Biochemist: A lone tryptophan sits in a loop of our target, a zinc finger CHCC-type domain-containing protein from Pseudomonadota.

The target sequence is MSHPKTNLTPNDKKLCEVKQADLPLHCPLPGTSLWNSHPRVFLPINETKNGRIRCPYCGTEYVLTDHASQAA

The starting minibinder is SMSPKEIVAKVRPYNKEALAKGRKLVKAGGSDDDKEALMEEYQDKVENKVMPGMSESEKYIASLALMALHRAMKAIAANS

Predicted complex (target, then binder):
Amino acid sequence: MSHPKTNLTPNDKKLCEVKQADLPLHCPLPGTSLWNSHPRVFLPINETKNGRIRCPYCGTEYVLTDHASQAA
Amino acid sequence: SMSPKEIVAKVRPYNKEALAKGRKLVKAGGSDDDKEALMEEYQDKVENKVMPGMSESEKYIASLALMALHRAMKAIAANS
């Protein structure tokens, strides 16, 4: 299990930092009740141009901090 | 690769089965722990039986179909 970082965005939206080692990415992160939150949503973050993707269910934004394939 | 319609079609039988079990569970007065276990069962089934070989974008689409199941299950529980 990886150690992603979480920060609040200006609009109270959750921002979560992840690394390549944490892929494949799903929301919610491991250990969360699916009934009380939402089912696991697999997020193709490495296919985004800016290494960012937002969960369509809860709105948590994920940032791939080592997205080197895009920016070098 | 599979179209979104094809992916949803592969998930649909699991959603249908889960909803049938969910209706019985709610009628029988199932606990939140029972509902959690049912959702985990079908999450695992789709991940193990449908998602192997899919790209991450295809898995995303399959995940949206499971979100629809979760919403339907919540509605059943609320109307019981």

How do they meet?

Structural biologist: The binder's second and third helices lie against that tryptophan, Trp35, and neighbouring target loops. All the structures and effects I describe are computed predictions, judged at the interface rather than measured. Each candidate is compared with the parent sequence, the best design up to that point.

Biochemist: What does Gln43Ile/Arg71Leu do to the binder?

Structural biologist: Gln43, in helix 2, touches target Leu34, Pro39 and Arg40, hydrogen-bonding to the Arg40 backbone. Binder Arg71, in helix 3, grazes target Tyr57. The candidate ranks worse, with no reliable placement on the target. Isoleucine's side chain cannot make that hydrogen bond, but either substitution could be responsible.

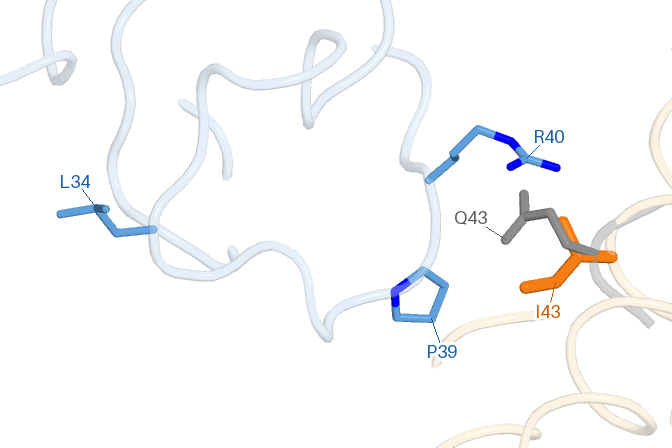
Gln43Ile near target Leu34, Pro39 and Arg40, with the old side chain gray, the new one orange and target residues blue. These views use one predicted model apiece and draw its polar contacts as dashes; the text follows the consensus of the predictions, so the two can differ.

Biochemist: And Met51Tyr/Leu66Glu?

Structural biologist: Met51, in a binder loop, rests on target Phe42, while Leu66 in helix 3 brushes target Pro39. This pair scores below the parent sequence. Its binding geometry is uncertain, so contacts cannot tell us whether the ring or the charge is to blame.

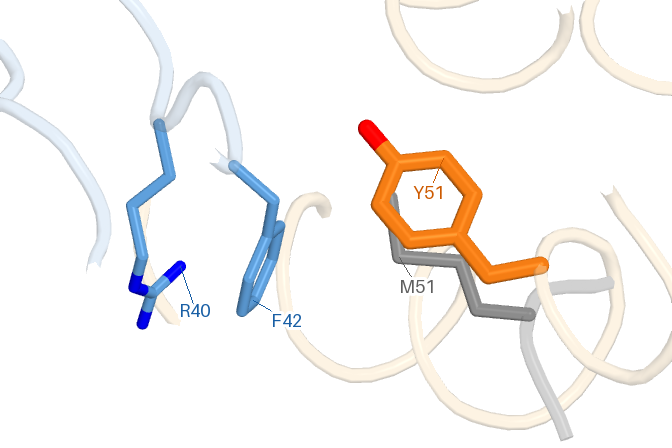
Met51Tyr beside target Arg40 and Phe42.

Biochemist: What about Glu56Gln?

Structural biologist: Glu56, in helix 3, lies against target Pro44. Predicted affinity hardly changes. Glutamine keeps that contact and adds target Pro24, so the negative charge seems dispensable.

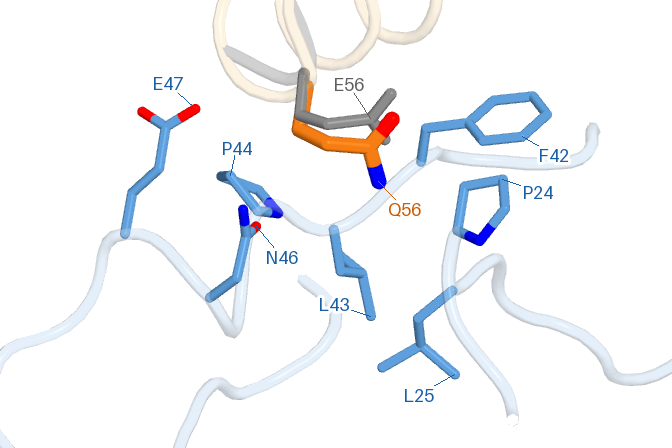
Glu56Gln with target Pro24 and Pro44.

Biochemist: And the shorter acid, Glu56Asp?

Structural biologist: Starting from the same Pro44 contact, it ranks about level. Aspartate still reaches the proline and comes near the like charge of target Glu47, apparently at little net cost.

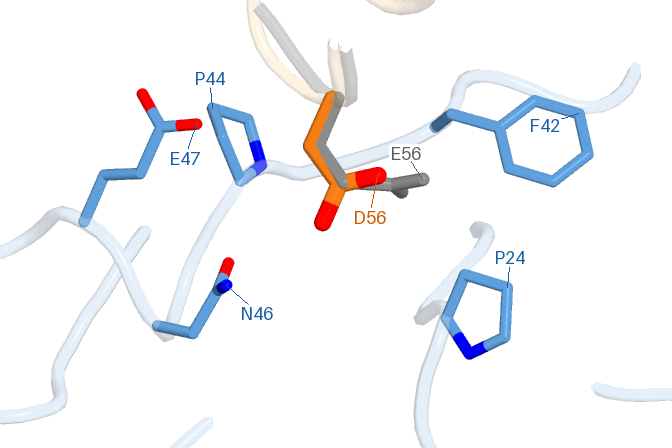
Glu56Asp near target Pro44 and Glu47.

Biochemist: Next door, what does Ser57Thr do?

Structural biologist: Binder Ser57 hydrogen-bonds to target Glu47. The modelled interaction stays much the same. Threonine also carries a hydroxyl and preserves the bond.

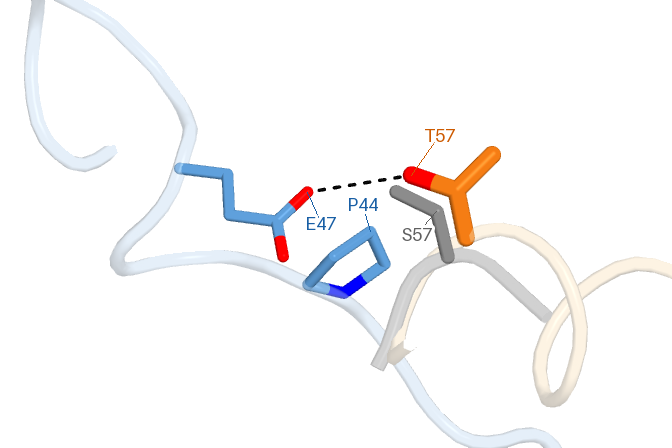
Ser57Thr beside target Pro44 and Glu47.

Biochemist: How about a positive charge, Ser57Lys?

Structural biologist: This replaces the hydroxyl bonded to target Glu47, and the ranking barely moves. Lysine forms a salt bridge with that glutamate and touches target Pro44. The cost of shedding water and ordering a flexible chain may offset the attraction.

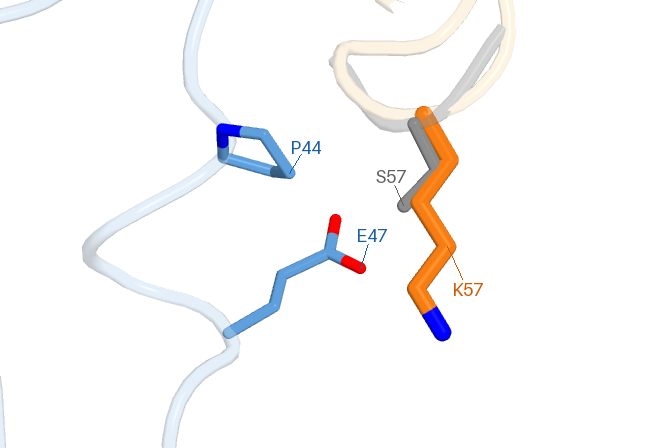
Ser57Lys with target Pro44 and Glu47.

Biochemist: And an aromatic, Ser57Phe?

Structural biologist: Again the serine bonded to target Glu47 goes, and the candidate scores alongside the parent sequence. Phenylalanine only skims target Pro44 and Glu47, suggesting the hydrogen bond contributes little.

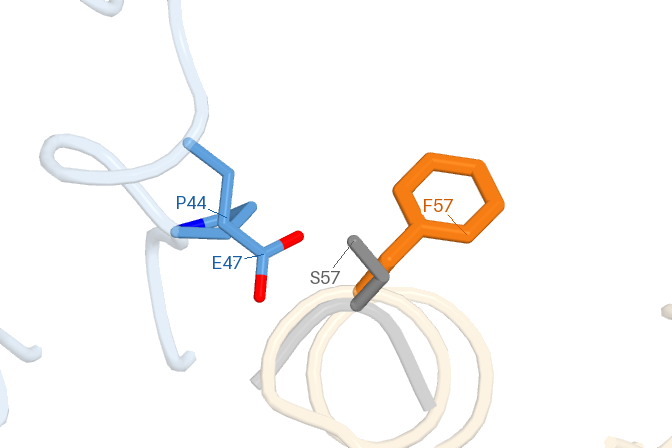
Ser57Phe near target Pro44 and Glu47.

Biochemist: What happens with Tyr60Phe/Ser63Pro?

Structural biologist: Both sit in helix 3. Tyr60 covers target Val41 through Pro44, plus Pro56; Ser63 touches Val41 and hydrogen-bonds to the Phe42 backbone. Predicted affinity is lower, and no dependable arrangement emerges. Proline removes the serine hydroxyl and may distort the helix, though losing the tyrosine hydroxyl could also matter.

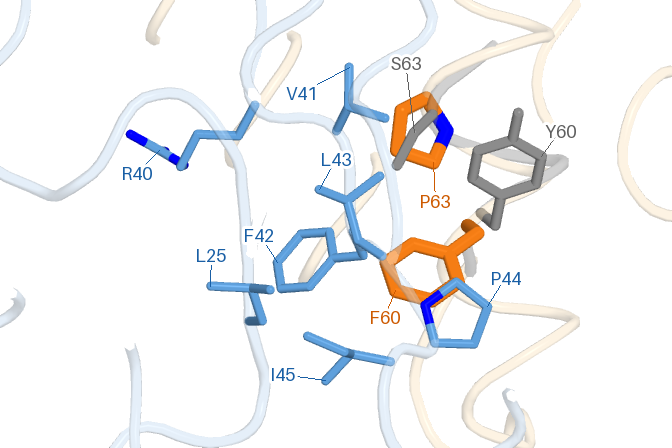
Tyr60Phe/Ser63Pro laid onto the parent's pose, near target Val41, Phe42, Leu43 and Pro44.

Biochemist: What about Lys35Ile?

Structural biologist: Binder Lys35, in helix 2, leans on target Trp35. The ranking is essentially unchanged. Isoleucine makes no lasting contact, and binder Glu36 loses its bond to the Trp35 backbone, so both interactions appear expendable here. We still have the starting sequence as parent.

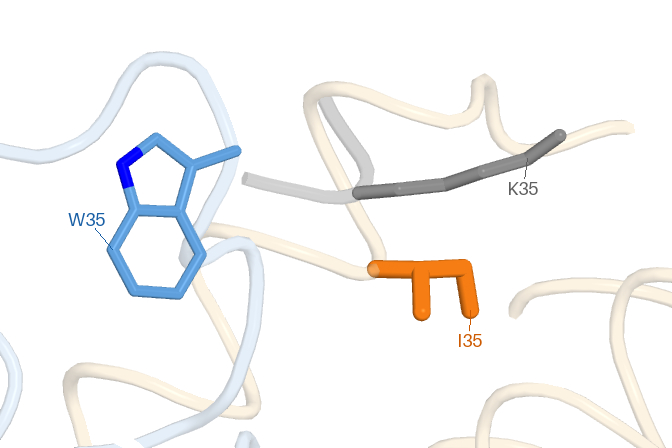
Binder Lys35Ile beside target Trp35.

Biochemist: And Leu66Gly?

Structural biologist: Leu66 has only that glancing contact with target Pro39. The candidate is predicted to bind more tightly and becomes the parent sequence. Glycine also scarcely reaches Pro39, but binder Met39 now settles against it, while binder Asp44 loses its salt bridge to target Arg40. Removing bulk may let the helices seat differently.

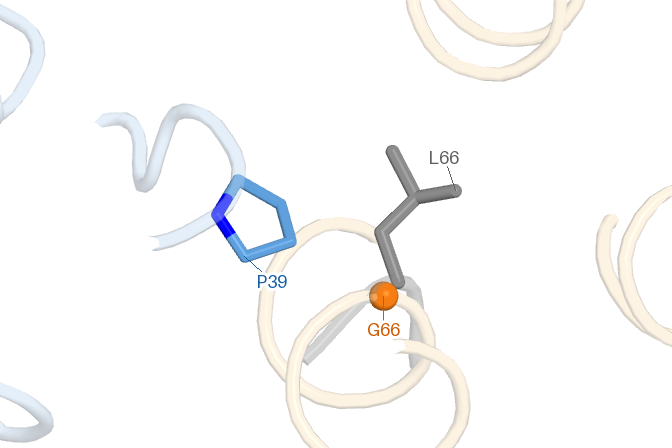
Leu66Gly near target Pro39.

Biochemist: How does Glu36Ile/Ala77Leu fare?

Structural biologist: Glu36, in helix 2, hydrogen-bonds to target Ser33 and the backbone of Leu34 and Trp35. Binder Ala77, in helix 3, touches Trp35. The modelled interaction gets weaker. Neither new side chain holds a contact, and binder His70 loses its bond to the Trp35 backbone, though it gains contact with target His38. Lost polar anchoring is plausible, but the substitutions aren't separated.

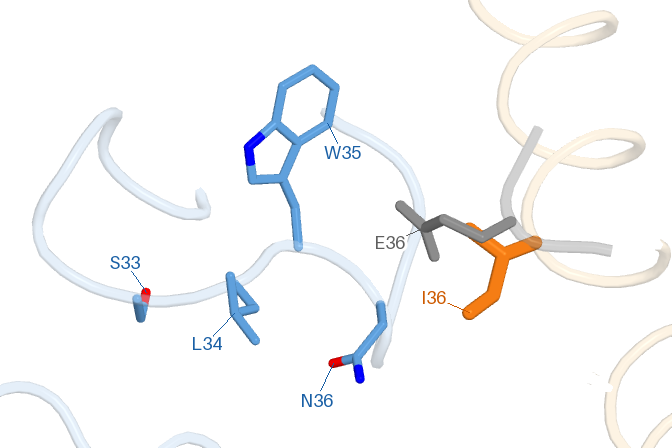
Glu36Ile with target Ser33, Leu34 and Trp35.

Biochemist: What of Arg23Lys?

Structural biologist: Arg23, in helix 1, has no persistent target contact. Predicted affinity holds steady. Lysine has none either, as seems reasonable for a similar residue away from the interface.

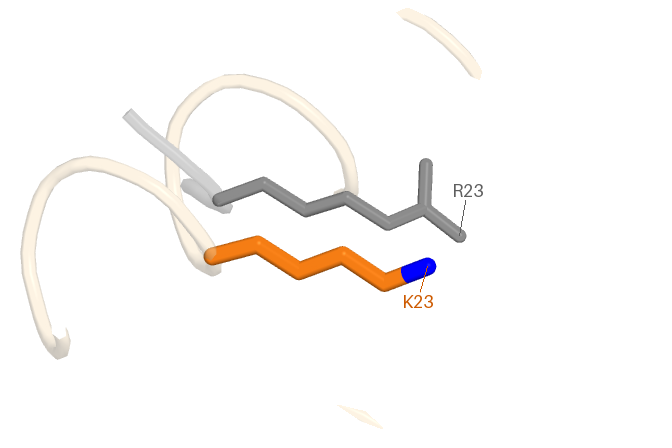
Arg23Lys, with no target residue close enough to draw.

Biochemist: And Met67Gln/Arg71Lys?

Structural biologist: In helix 3, Met67 nestles against target Val41, Pro56 and Tyr57, while Arg71 just reaches Tyr57. The pair ranks worse. Glutamine retains only Tyr57, adding a backbone hydrogen bond, and lysine makes no stable contact. Binder Met39 and Tyr60 also lose target Pro39 and Phe42, respectively. This hydrophobic patch probably prefers methionine, although the lysine may contribute.

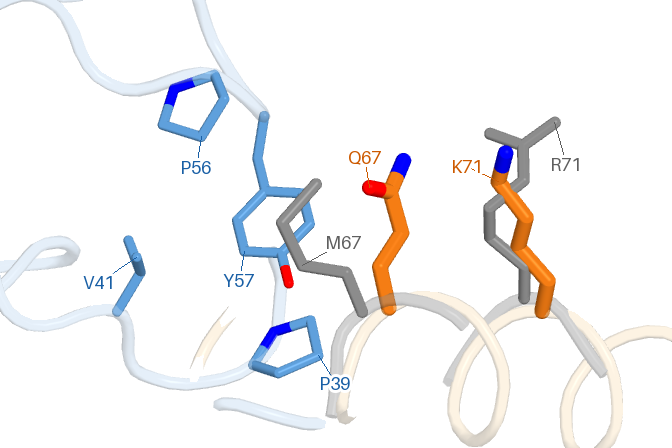
Met67Gln/Arg71Lys near target Val41, Pro56 and Tyr57.

Biochemist: What does Gly22Phe/Glu56Gln do?

Structural biologist: Gly22, in helix 1, has no regular partner on the target, and Glu56 touches target Pro44. The candidate scores above the parent sequence, so both substitutions carry forward. Phe22 reaches target Trp35, Gln56 keeps Pro44, and binder His70 gains packing against target His38 and Tyr57. Since Glu56Gln alone is neutral in the starting sequence, the new aromatic contact is the likelier cause.

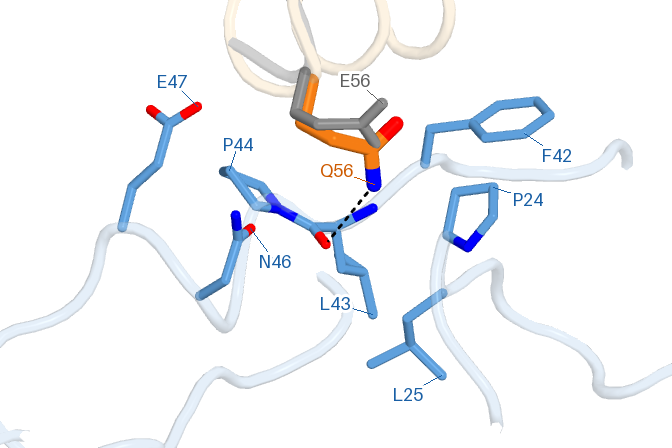
Glu56Gln among target Pro24, Leu25, Leu43 and Pro44.

Biochemist: And Glu47Met, at the binder's own Glu47?

Structural biologist: That helix 2 glutamate forms a salt bridge with target Arg40 and lies against Phe42. The candidate is predicted to bind far more weakly. Methionine keeps the Phe42 contact but cannot pair with arginine, and binder His70 loses its packing on target Tyr57. This particular salt bridge therefore looks important.

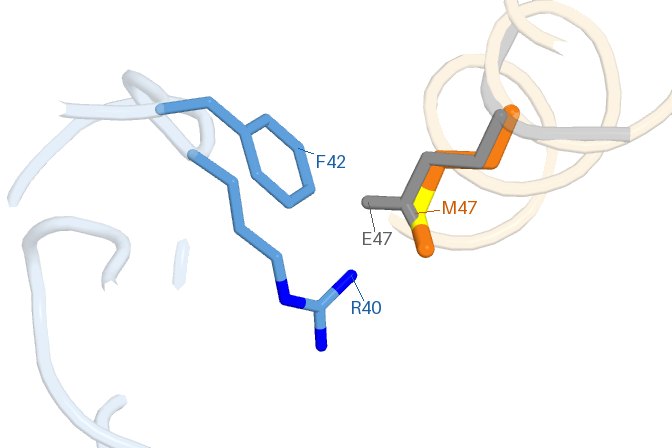
Binder Glu47Met beside target Arg40 and Phe42.

Biochemist: How about Tyr42Trp?

Structural biologist: Binder Tyr42, in helix 2, makes no consistent target contact. The modelled interaction gets stronger, and the substitution is kept. Tryptophan meets target Pro39, and binder Glu36 gains packing on target Trp35. The larger ring probably spans a gap, offering proline the aromatic face it often favors.

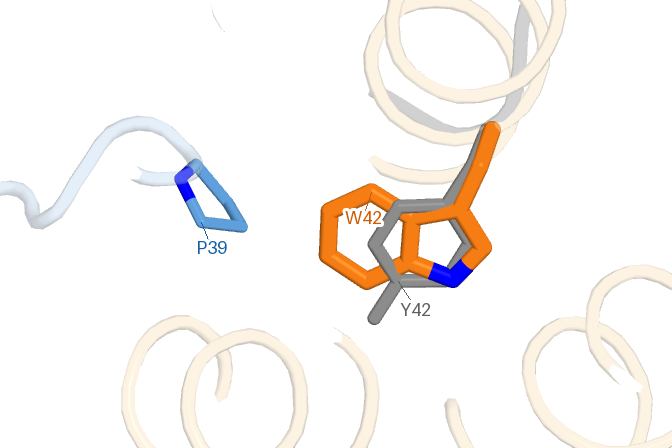
Tyr42Trp near target Pro39.

Biochemist: What happens with Ser63Leu?

Structural biologist: In this parent sequence, Ser63 hydrogen-bonds to the backbone of target Arg40 and Phe42 and touches Val41. Predicted affinity is far lower, and the binder cannot be placed with confidence. Leucine, like proline earlier, lacks the hydroxyl, and it may be too bulky so near the target backbone.

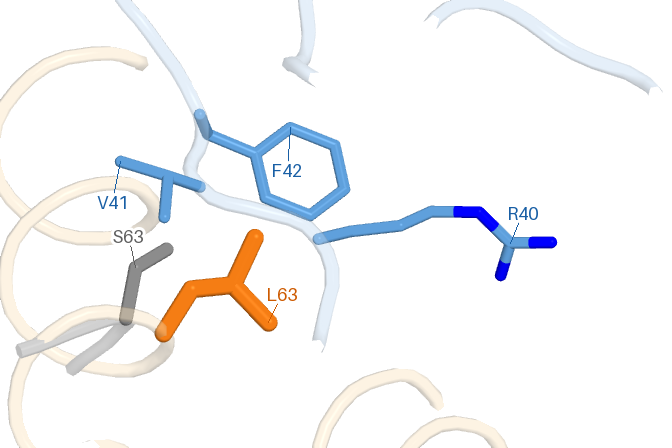
Ser63Leu laid onto the parent's pose, beside target Arg40, Val41 and Phe42.

Biochemist: And Leu64Phe?

Structural biologist: Leu64, in helix 3, only grazes target Pro56. This candidate ranks better and becomes the parent sequence. Phenylalanine rests against that proline, probably because its broad ring covers surface that leucine hardly reaches.

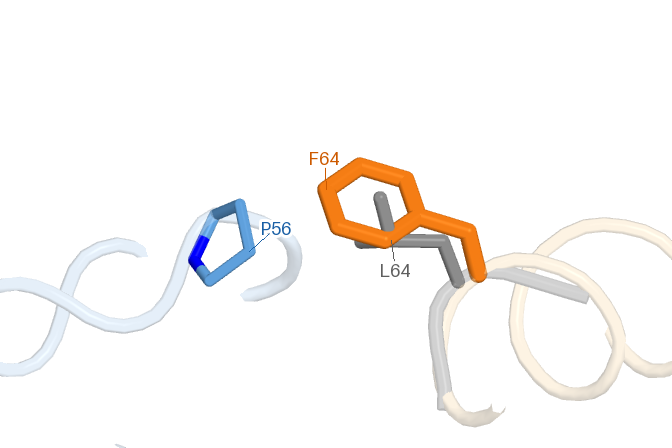
Leu64Phe beside target Pro56.

Biochemist: What about Asp32Glu?

Structural biologist: Asp32, in helix 2, lightly brushes target Trp35. The candidate scores about the same and isn't kept. The longer glutamate hydrogen-bonds to Trp35, and binder Met39 gains target Leu34; the contacts don't explain why no benefit follows.

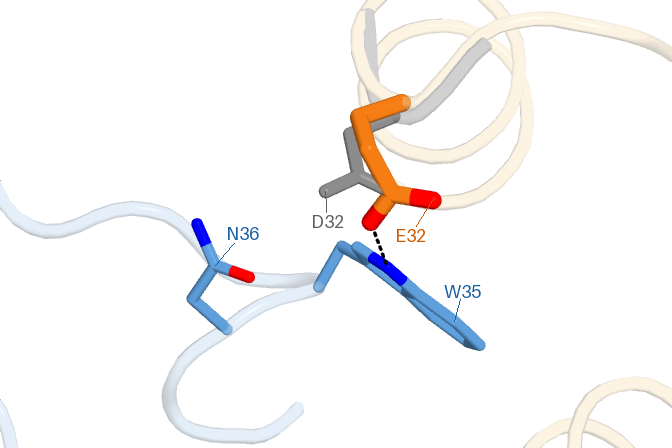
Asp32Glu near target Trp35 and Asn36.

Biochemist: Which design is best overall?

Structural biologist: The one carrying Gly22Phe/Tyr42Trp/Glu56Gln/Leu64Phe/Leu66Gly. It ranks far better than the start, and its interface is confidently predicted.

Its sequence is SMSPKEIVAKVRPYNKEALAKFRKLVKAGGSDDDKEALMEEWQDKVENKVMPGMSQSEKYIASFAGMALHRAMKAIAANS

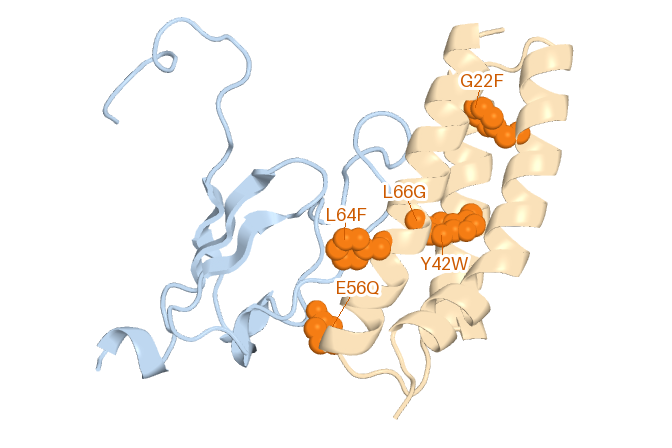
The final complex, with the target pale blue, the binder pale orange and side chains that differ from the start as orange spheres.

Biochemist: So what does this target want from a binder?

Structural biologist: The predictions favor aromatic side chains that reach the target's rings: binder Trp42 on Pro39, Phe64 on Pro56 and probably Phe22 on Trp35. These extend a hydrophobic surface built around binder Tyr60 and Met67, with glycine preferred over leucine at position 66.

They also favor keeping specific polar anchors, most clearly the binder's small Ser63 against the target backbone and its acidic Glu47 opposite target Arg40. Binder Glu36 and Gln43 bond to the target backbone too, although the evidence for them, as for Tyr60 and Met67, comes from paired substitutions. Binder positions 56 and 57 tolerate several chemistries, and extra contacts there bring no clear predicted gain on their own. What the predictions warn against is trading the polar anchors for hydrophobic side chains, crowding position 63 and, less certainly, making position 67 polar.